Biochemist: The target is an Fe-S-oxidoreductase, possibly just one domain of it.

Target sequence: MPPINFKKFKAEFEQKRQSYRSYITKLENNIPRGIDNITAETDKEVWKEIDCLSCANCCKKMTPTFTSQDIKRIASHLRVSPKAFKEKWLKQEKGETDWVNVSQPCQFLDLKTNMCTIYEVRPADCAGFPHLAKKKAVDYLHIHKQNIEYCPATLKFVELLKERVKV

Starting minibinder: GRIDVSEEKTDNGTYILTLTLGGKEVVFEIDDEEIFKAAVRRARAYMRFTPDDELSEERLQERYEDLVKAIQRLLKRMKAEAENN

A model of the two together, with the target as the first chain:
């Protein structure tokens, strides 16, 4: 599968930004029956065309949440305690309970290879991103509206969804 | 400027979610704890992408308005679902 051309992606996003944002807003205002089945099928089609391993843009632009289960798994993989892992690699924003990356780009992204150095044990939030097939698709439309700027898979998803669901 | 998401529990046992940008503020008072938790989770997840300081003022304002509307829609939907119980 060919690598993602980010220059082409950015140009496509800029052309379609207003149209796709308007489309998603119309969906948010009037959710079609059966939307969850349609988004699940659309998700399957996206992954036939997009290879996220070639992308890494979410690793550059996003601060995923690390659950306690993620922290235990990753710390074990790195042969450190969960406490040491949190202290070195994560931060907790003021007034928040969530643990997130200490930096952007993600501290686990190898900039030379464009690959996650902990890919096999990466947080669930990264493994599931961009969350196109989630139950109750209505709960994710607002983040899809934002993610078309950063995620080629999300942009393709909205393109395909527009062909399948008219507003 | 920066979008802020704050949460508070009142003396009356209700919950306050506040969304701010500069001098603008939108306040949601929510009776149901599970609805409140869902709204807070949605707002904070929305804030985990491109940092606010990398956006133009126009795009930051747009993001704020998108977030406010998303929370309004979520609360309306969840309140309707709760009333059907």

All structures and outcomes here are computed, not measured.

True or false: the binder edit p.Arg73Lys changes predicted binding very little.

Structural biologist: False; predicted binding deteriorates, so the starting design remains the parent. Arg73, in the binder's second helix, forms a salt bridge with target Glu28 and a hydrogen bond with Asn29. Lysine keeps both but stops packing against Glu28, suggesting that arginine's broad, flat tip matters beyond its charge.

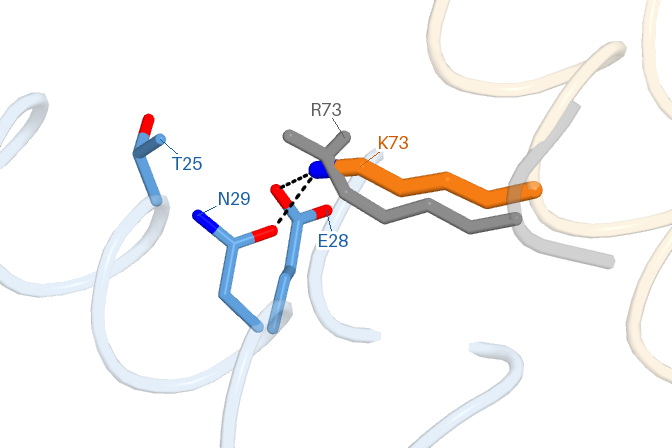
The edit p.Arg73Lys near target Glu28 and Asn29, with the old side chain gray, the new one orange and target residues blue. Each close-up shows one of several predicted models, with close polar atoms joined by dashes; the text counts only contacts that most of the models share.

Biochemist: Does predicted binding go down after p.Phe49Gln?

Structural biologist: No, it goes up, and this becomes the parent. Phe49, in the first helix, packs against target Met62, Phe129, Gln146 and Asn147. Glutamine only brushes its neighbors, including target Asp125 and His131. This partly polar site may suit a polar tip, though the contacts don't clearly explain the gain.

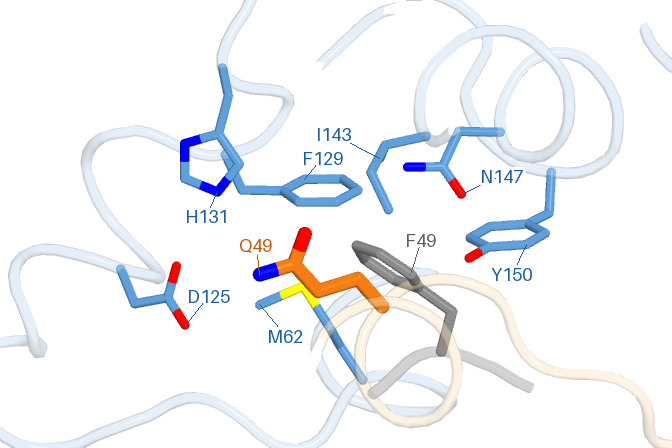
The edit p.Phe49Gln among target Met62, Asp125, Phe129 and His131.

Biochemist: How does p.Arg42Asn with p.Thr50Ala compare with the parent?

Structural biologist: It outperforms the parent in predicted affinity and replaces it. In the first helix, Asn42 trades arginine's packing and salt bridge to target Asp139 for hydrogen bonds with that residue's backbone and His142. In the loop, Ala50 rests against target Gln146 and Tyr150, where threonine touched Ile143 and Gln146. Either edit could be responsible.

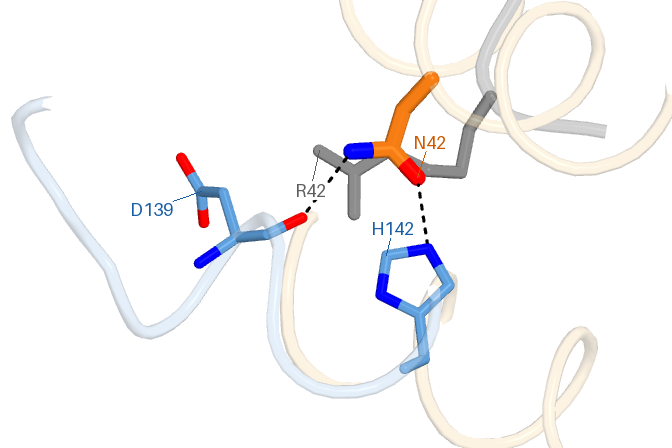
The edit p.Arg42Asn beside target Asp139 and His142.

Biochemist: True or false: p.Arg63Leu, p.Ala70Asn and p.Arg77Trp together barely change predicted binding.

Structural biologist: False; it deteriorates sharply, with no reliable placement of the binder. In the parent's second helix, Arg63 hydrogen-bonds to target Gln146 and Tyr150, Ala70 sits against His142, and Arg77 pairs with Asp139. Lost polar links or crowding could be to blame. The parent stays.

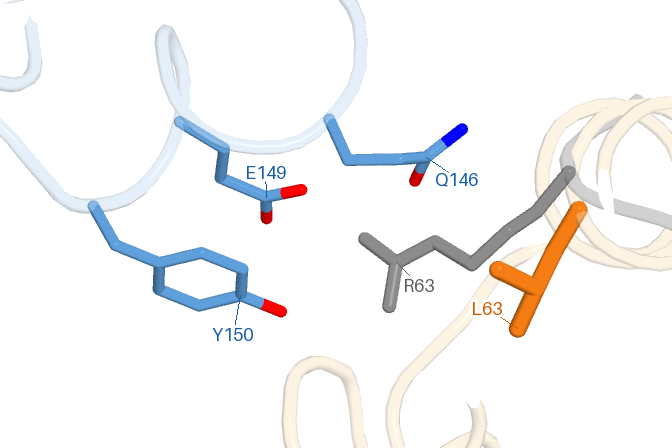
The edit p.Arg63Leu near target Gln146, Glu149 and Tyr150.

Biochemist: With p.Ala45Glu, p.Gln49Lys and p.Leu74Met, does predicted binding drop?

Structural biologist: No, it rises, and all three carry forward. Unlike alanine, Glu45 engages the target, hydrogen-bonding to Tyr140 and packing against it and Ile143, despite Asp125's nearby negative charge. Lys49 gives up glutamine's hydrogen bond to target Asn147, but lies along Met62, Phe129 and Ile143 and pairs with Asp125. Its greasy stem and charged tip seem well matched there, though no edit is isolated. Met74 only grazes target Asp139, where leucine packed.

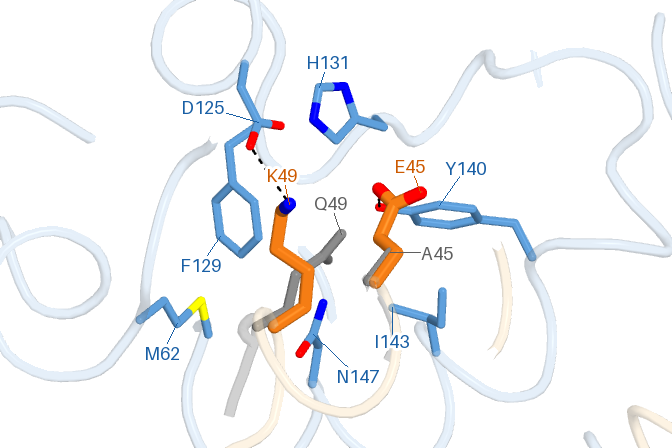
The edits p.Gln49Lys and p.Ala45Glu near target Met62, Asp125, Phe129, Tyr140 and Ile143.

Biochemist: How does the combination p.Tyr46Leu, p.Glu54Val and p.Asp66Arg compare?

Structural biologist: It falls far short in predicted affinity, has no trustworthy docking, and is dropped. The parent's Tyr46 packs against target His142, Ile143 and Gln146, and hydrogen-bonds to the last. Asp66 pairs with target Arg21 and Lys145, which would probably repel arginine. Loop residue Glu54 has no lasting contact, making it the least likely culprit.

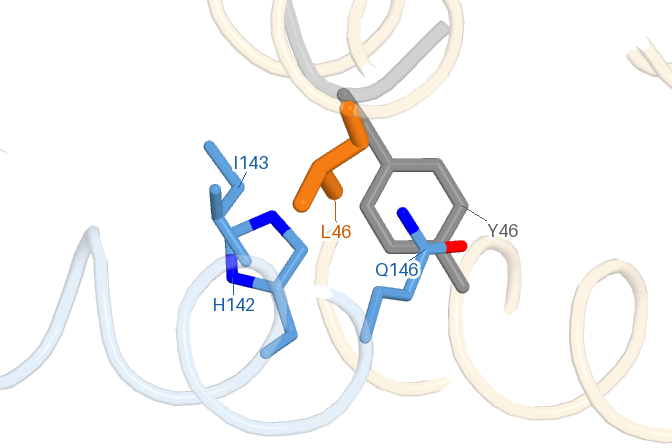
The edit p.Tyr46Leu near target His142, Ile143 and Gln146, with the variant laid onto the parent's pose.

Biochemist: True or false: p.Tyr46Asp, p.Ala50Leu and p.Pro51Glu leave predicted binding much the same.

Structural biologist: False; it deteriorates greatly and the binder shifts, so we keep the parent. Of tyrosine's target partners, Asp46 retains only His142. Leu50 moves from target Gln146 to Met62 and Tyr150. Glu51 loses proline's packing on target Lys61 and backbone hydrogen bond to Tyr150. The damage may be shared.

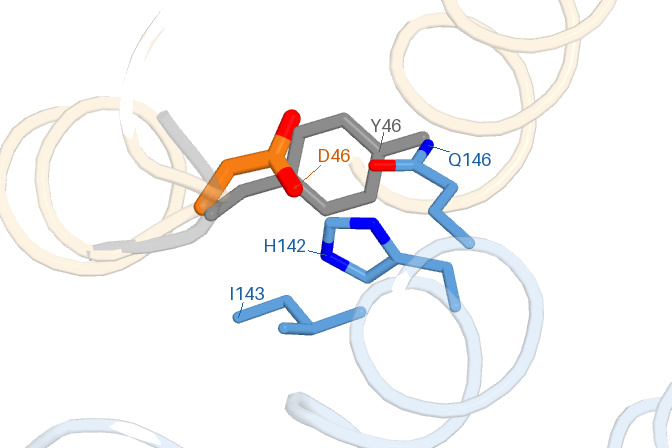
The edit p.Tyr46Asp near target His142, Ile143 and Gln146, with the parent laid onto the new pose.

Biochemist: Does p.Arg48Gly lower predicted binding?

Structural biologist: Yes, steeply, and it is discarded. Arg48, in the first helix, packs against target Thr63 and Thr65, pairs with Glu96, and hydrogen-bonds backbone to backbone with Thr63. Glycine retains only a backbone hydrogen bond to Thr63. The binder shifts and its Lys49 loses target Asp125, so arginine probably anchors the whole stretch.

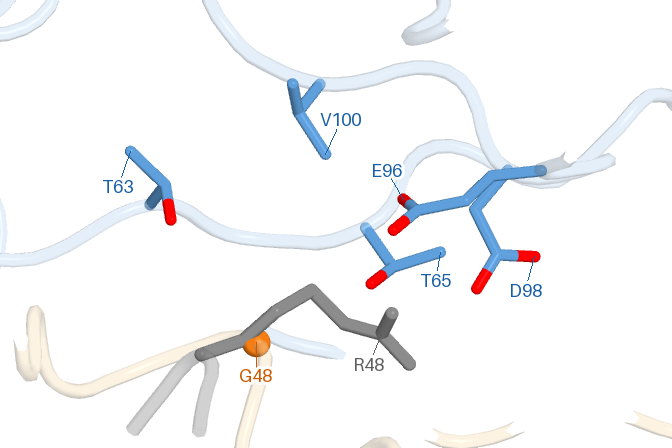
The edit p.Arg48Gly near target Thr63, Thr65 and Glu96.

Biochemist: How does p.Pro51Met with p.Arg77Trp fare?

Structural biologist: Its predicted affinity falls well below the parent's, so neither is kept. Met51 merely skims target Lys61 and Gln104, losing the backbone bond to Tyr150; proline's rigidity may shape this loop. Trp77 finds no stable partner, whereas arginine packs against target Val138 and pairs with Asp139.

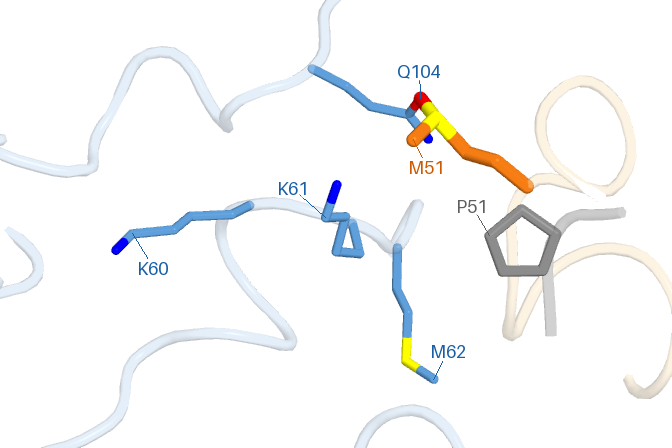
The edit p.Pro51Met near target Lys61 and Gln104.

Biochemist: True or false: p.Arg44Glu, p.Lys49Glu and p.Arg59Met have little effect on predicted binding.

Structural biologist: False; it deteriorates, and the parent stands. Glu44, in the first helix, turns a salt bridge with target Glu96 into a meeting of like charges. Glu49 hydrogen-bonds to target Asn147 but loses Asp125. Met59, in the second helix, forfeits salt bridges to target Glu14 and Glu149. These acidic partners seem to favor positive side chains.

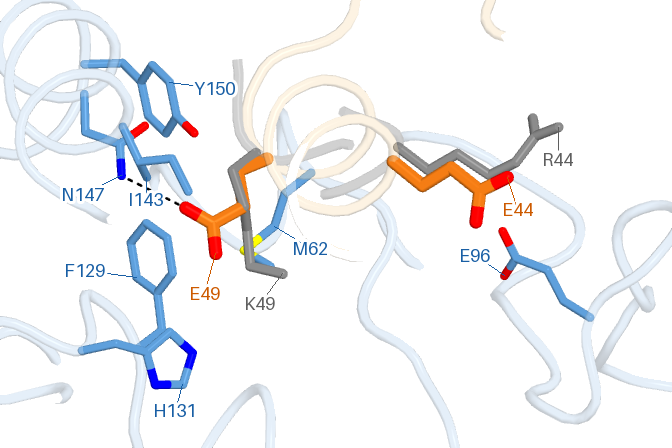
The edits p.Lys49Glu and p.Arg44Glu near target Glu96, Phe129 and Asn147.

Biochemist: Does predicted binding go down with p.Arg44Tyr and p.Glu62Trp?

Structural biologist: Yes, it does, so both are left behind. Tyr44 hardly reaches target Glu96. Glu62, in the second helix, forms salt bridges with target Arg17 and Arg21, which tryptophan only brushes. The rings apparently cannot replace those charge pairs.

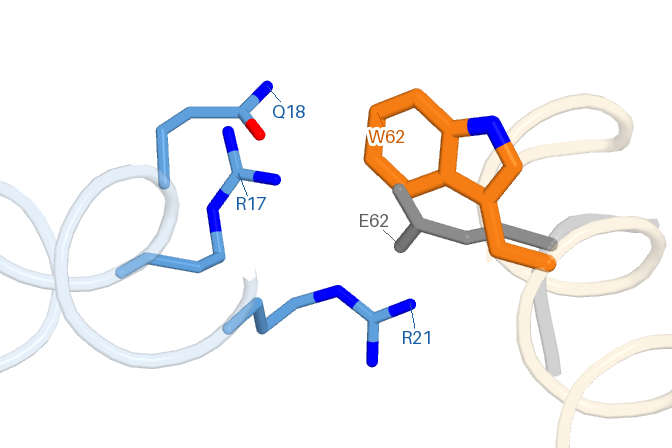
The edit p.Glu62Trp near target Arg17 and Arg21.

Biochemist: How does p.Glu81Trp compare?

Structural biologist: It matches the parent closely in predicted affinity and is not adopted. Glu81, late in the second helix, pairs with target Lys136, while tryptophan makes no lasting contact. That salt bridge seems dispensable.

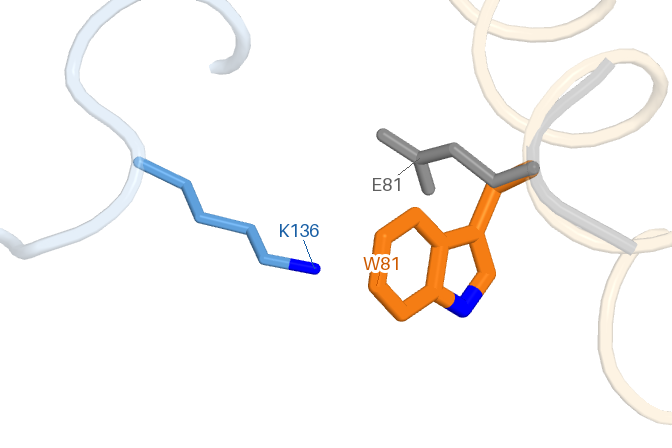
The edit p.Glu81Trp near target Lys136.

Biochemist: True or false: p.Tyr46Asn changes predicted binding very little.

Structural biologist: False; it deteriorates severely, and tyrosine stays. Asparagine just grazes target Ile143, losing the contacts with His142 and Gln146. The binder shifts, and its Arg48 loses the backbone-to-backbone bond with target Thr63. This lone edit suggests that the ring helps seat the first helix.

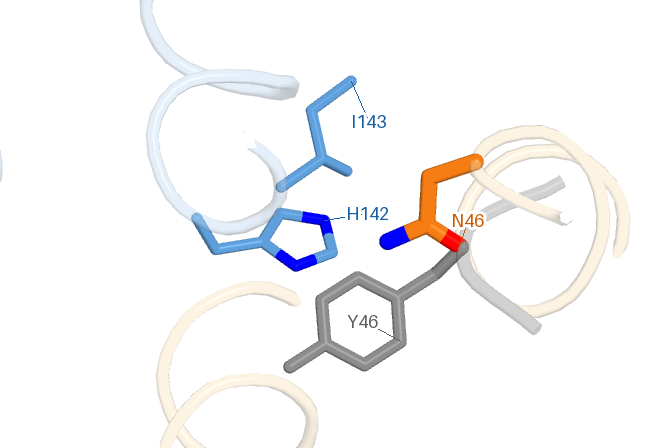
The edit p.Tyr46Asn near target His142 and Ile143, with the parent laid onto the new pose.

Biochemist: Do p.Glu45Thr and p.Tyr46Trp reduce predicted binding?

Structural biologist: Yes, so the parent remains. Thr45 packs against target His131 and Tyr140 without glutamate's hydrogen bond. Trp46 still packs against target Ile143 and Gln146, but loses His142 and the hydrogen bonds, and the binder moves. The drop is milder than with smaller replacements at 46, perhaps because a ring survives.

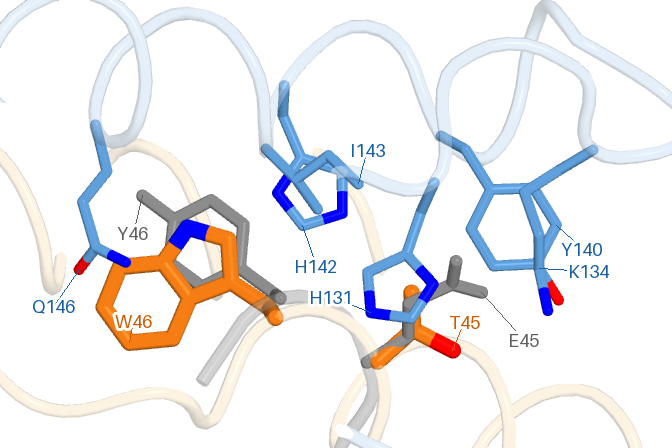
The edits p.Tyr46Trp and p.Glu45Thr near target His131, Tyr140, Ile143 and Gln146, with the parent laid onto the new pose.

Biochemist: How does p.Glu62Tyr compare?

Structural biologist: It falls far short in predicted affinity and is set aside. Tyrosine packs against target Arg21 but loses the salt bridges to it and Arg17, and the binder shifts. Negative charge seems important here, though the contacts don't explain why this fares worse than the variant containing Trp62.

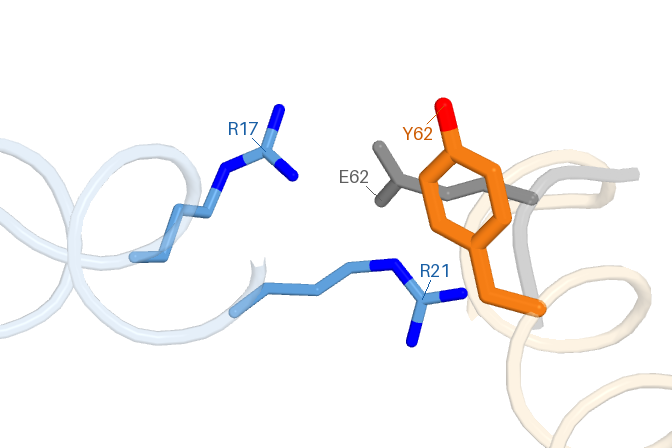
The edit p.Glu62Tyr beside target Arg17 and Arg21.

Biochemist: True or false: p.Arg44Glu with p.Glu54Tyr hardly alters predicted binding.

Structural biologist: False; it deteriorates, and the parent stays. Position 54 has no steady target contact before or after. The likelier cause is Glu44, which again swaps attraction to target Glu96 for repulsion.

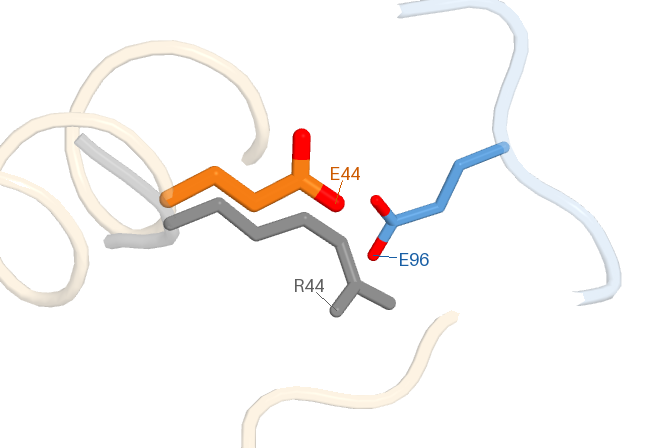
The edit p.Arg44Glu beside target Glu96.

Biochemist: Which design is best overall?

Structural biologist: The parent from round five, with a confidently modelled interface and far better predicted binding than the start. It carries p.Arg42Asn, p.Ala45Glu, p.Phe49Lys, p.Thr50Ala and p.Leu74Met.

Its sequence is: GRIDVSEEKTDNGTYILTLTLGGKEVVFEIDDEEIFKAAVRNAREYMRKAPDDELSEERLQERYEDLVKAIQRMLKRMKAEAENN

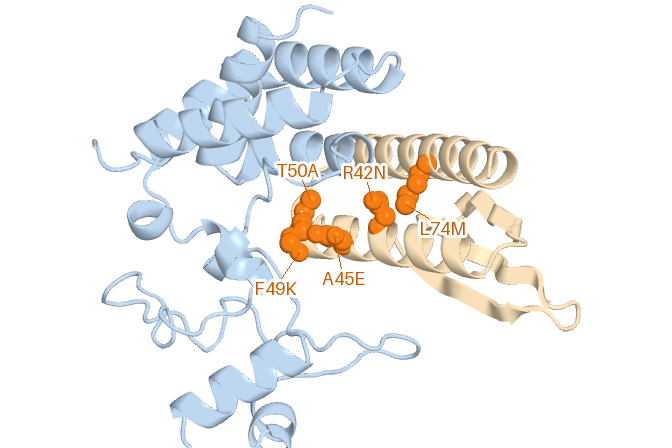
The final complex, with the target pale blue, the binder pale orange and side chains that differ from the start as orange spheres.

Biochemist: What does this target want from a binder?

Structural biologist: Single edits give the clearest evidence. The predictions favor binder Tyr46 against target His142, Ile143 and Gln146, Arg48 reaching Thr63 and Glu96, Glu62 facing Arg17 and Arg21, and arginine over lysine at 73, beside Glu28. At 49 they prefer a flexible side chain with a polar tip to phenylalanine.

Combined edits more tentatively support Asn42, Glu45, Lys49, Ala50 and Pro51, arginines at 44, 59, 63 and 77, and Asp66. Position 81 appears tolerant. The predictions argue against shrinking 46 or 48, placing like charges together, and trading the salt bridges at 44, 62 or 77 for aromatic bulk.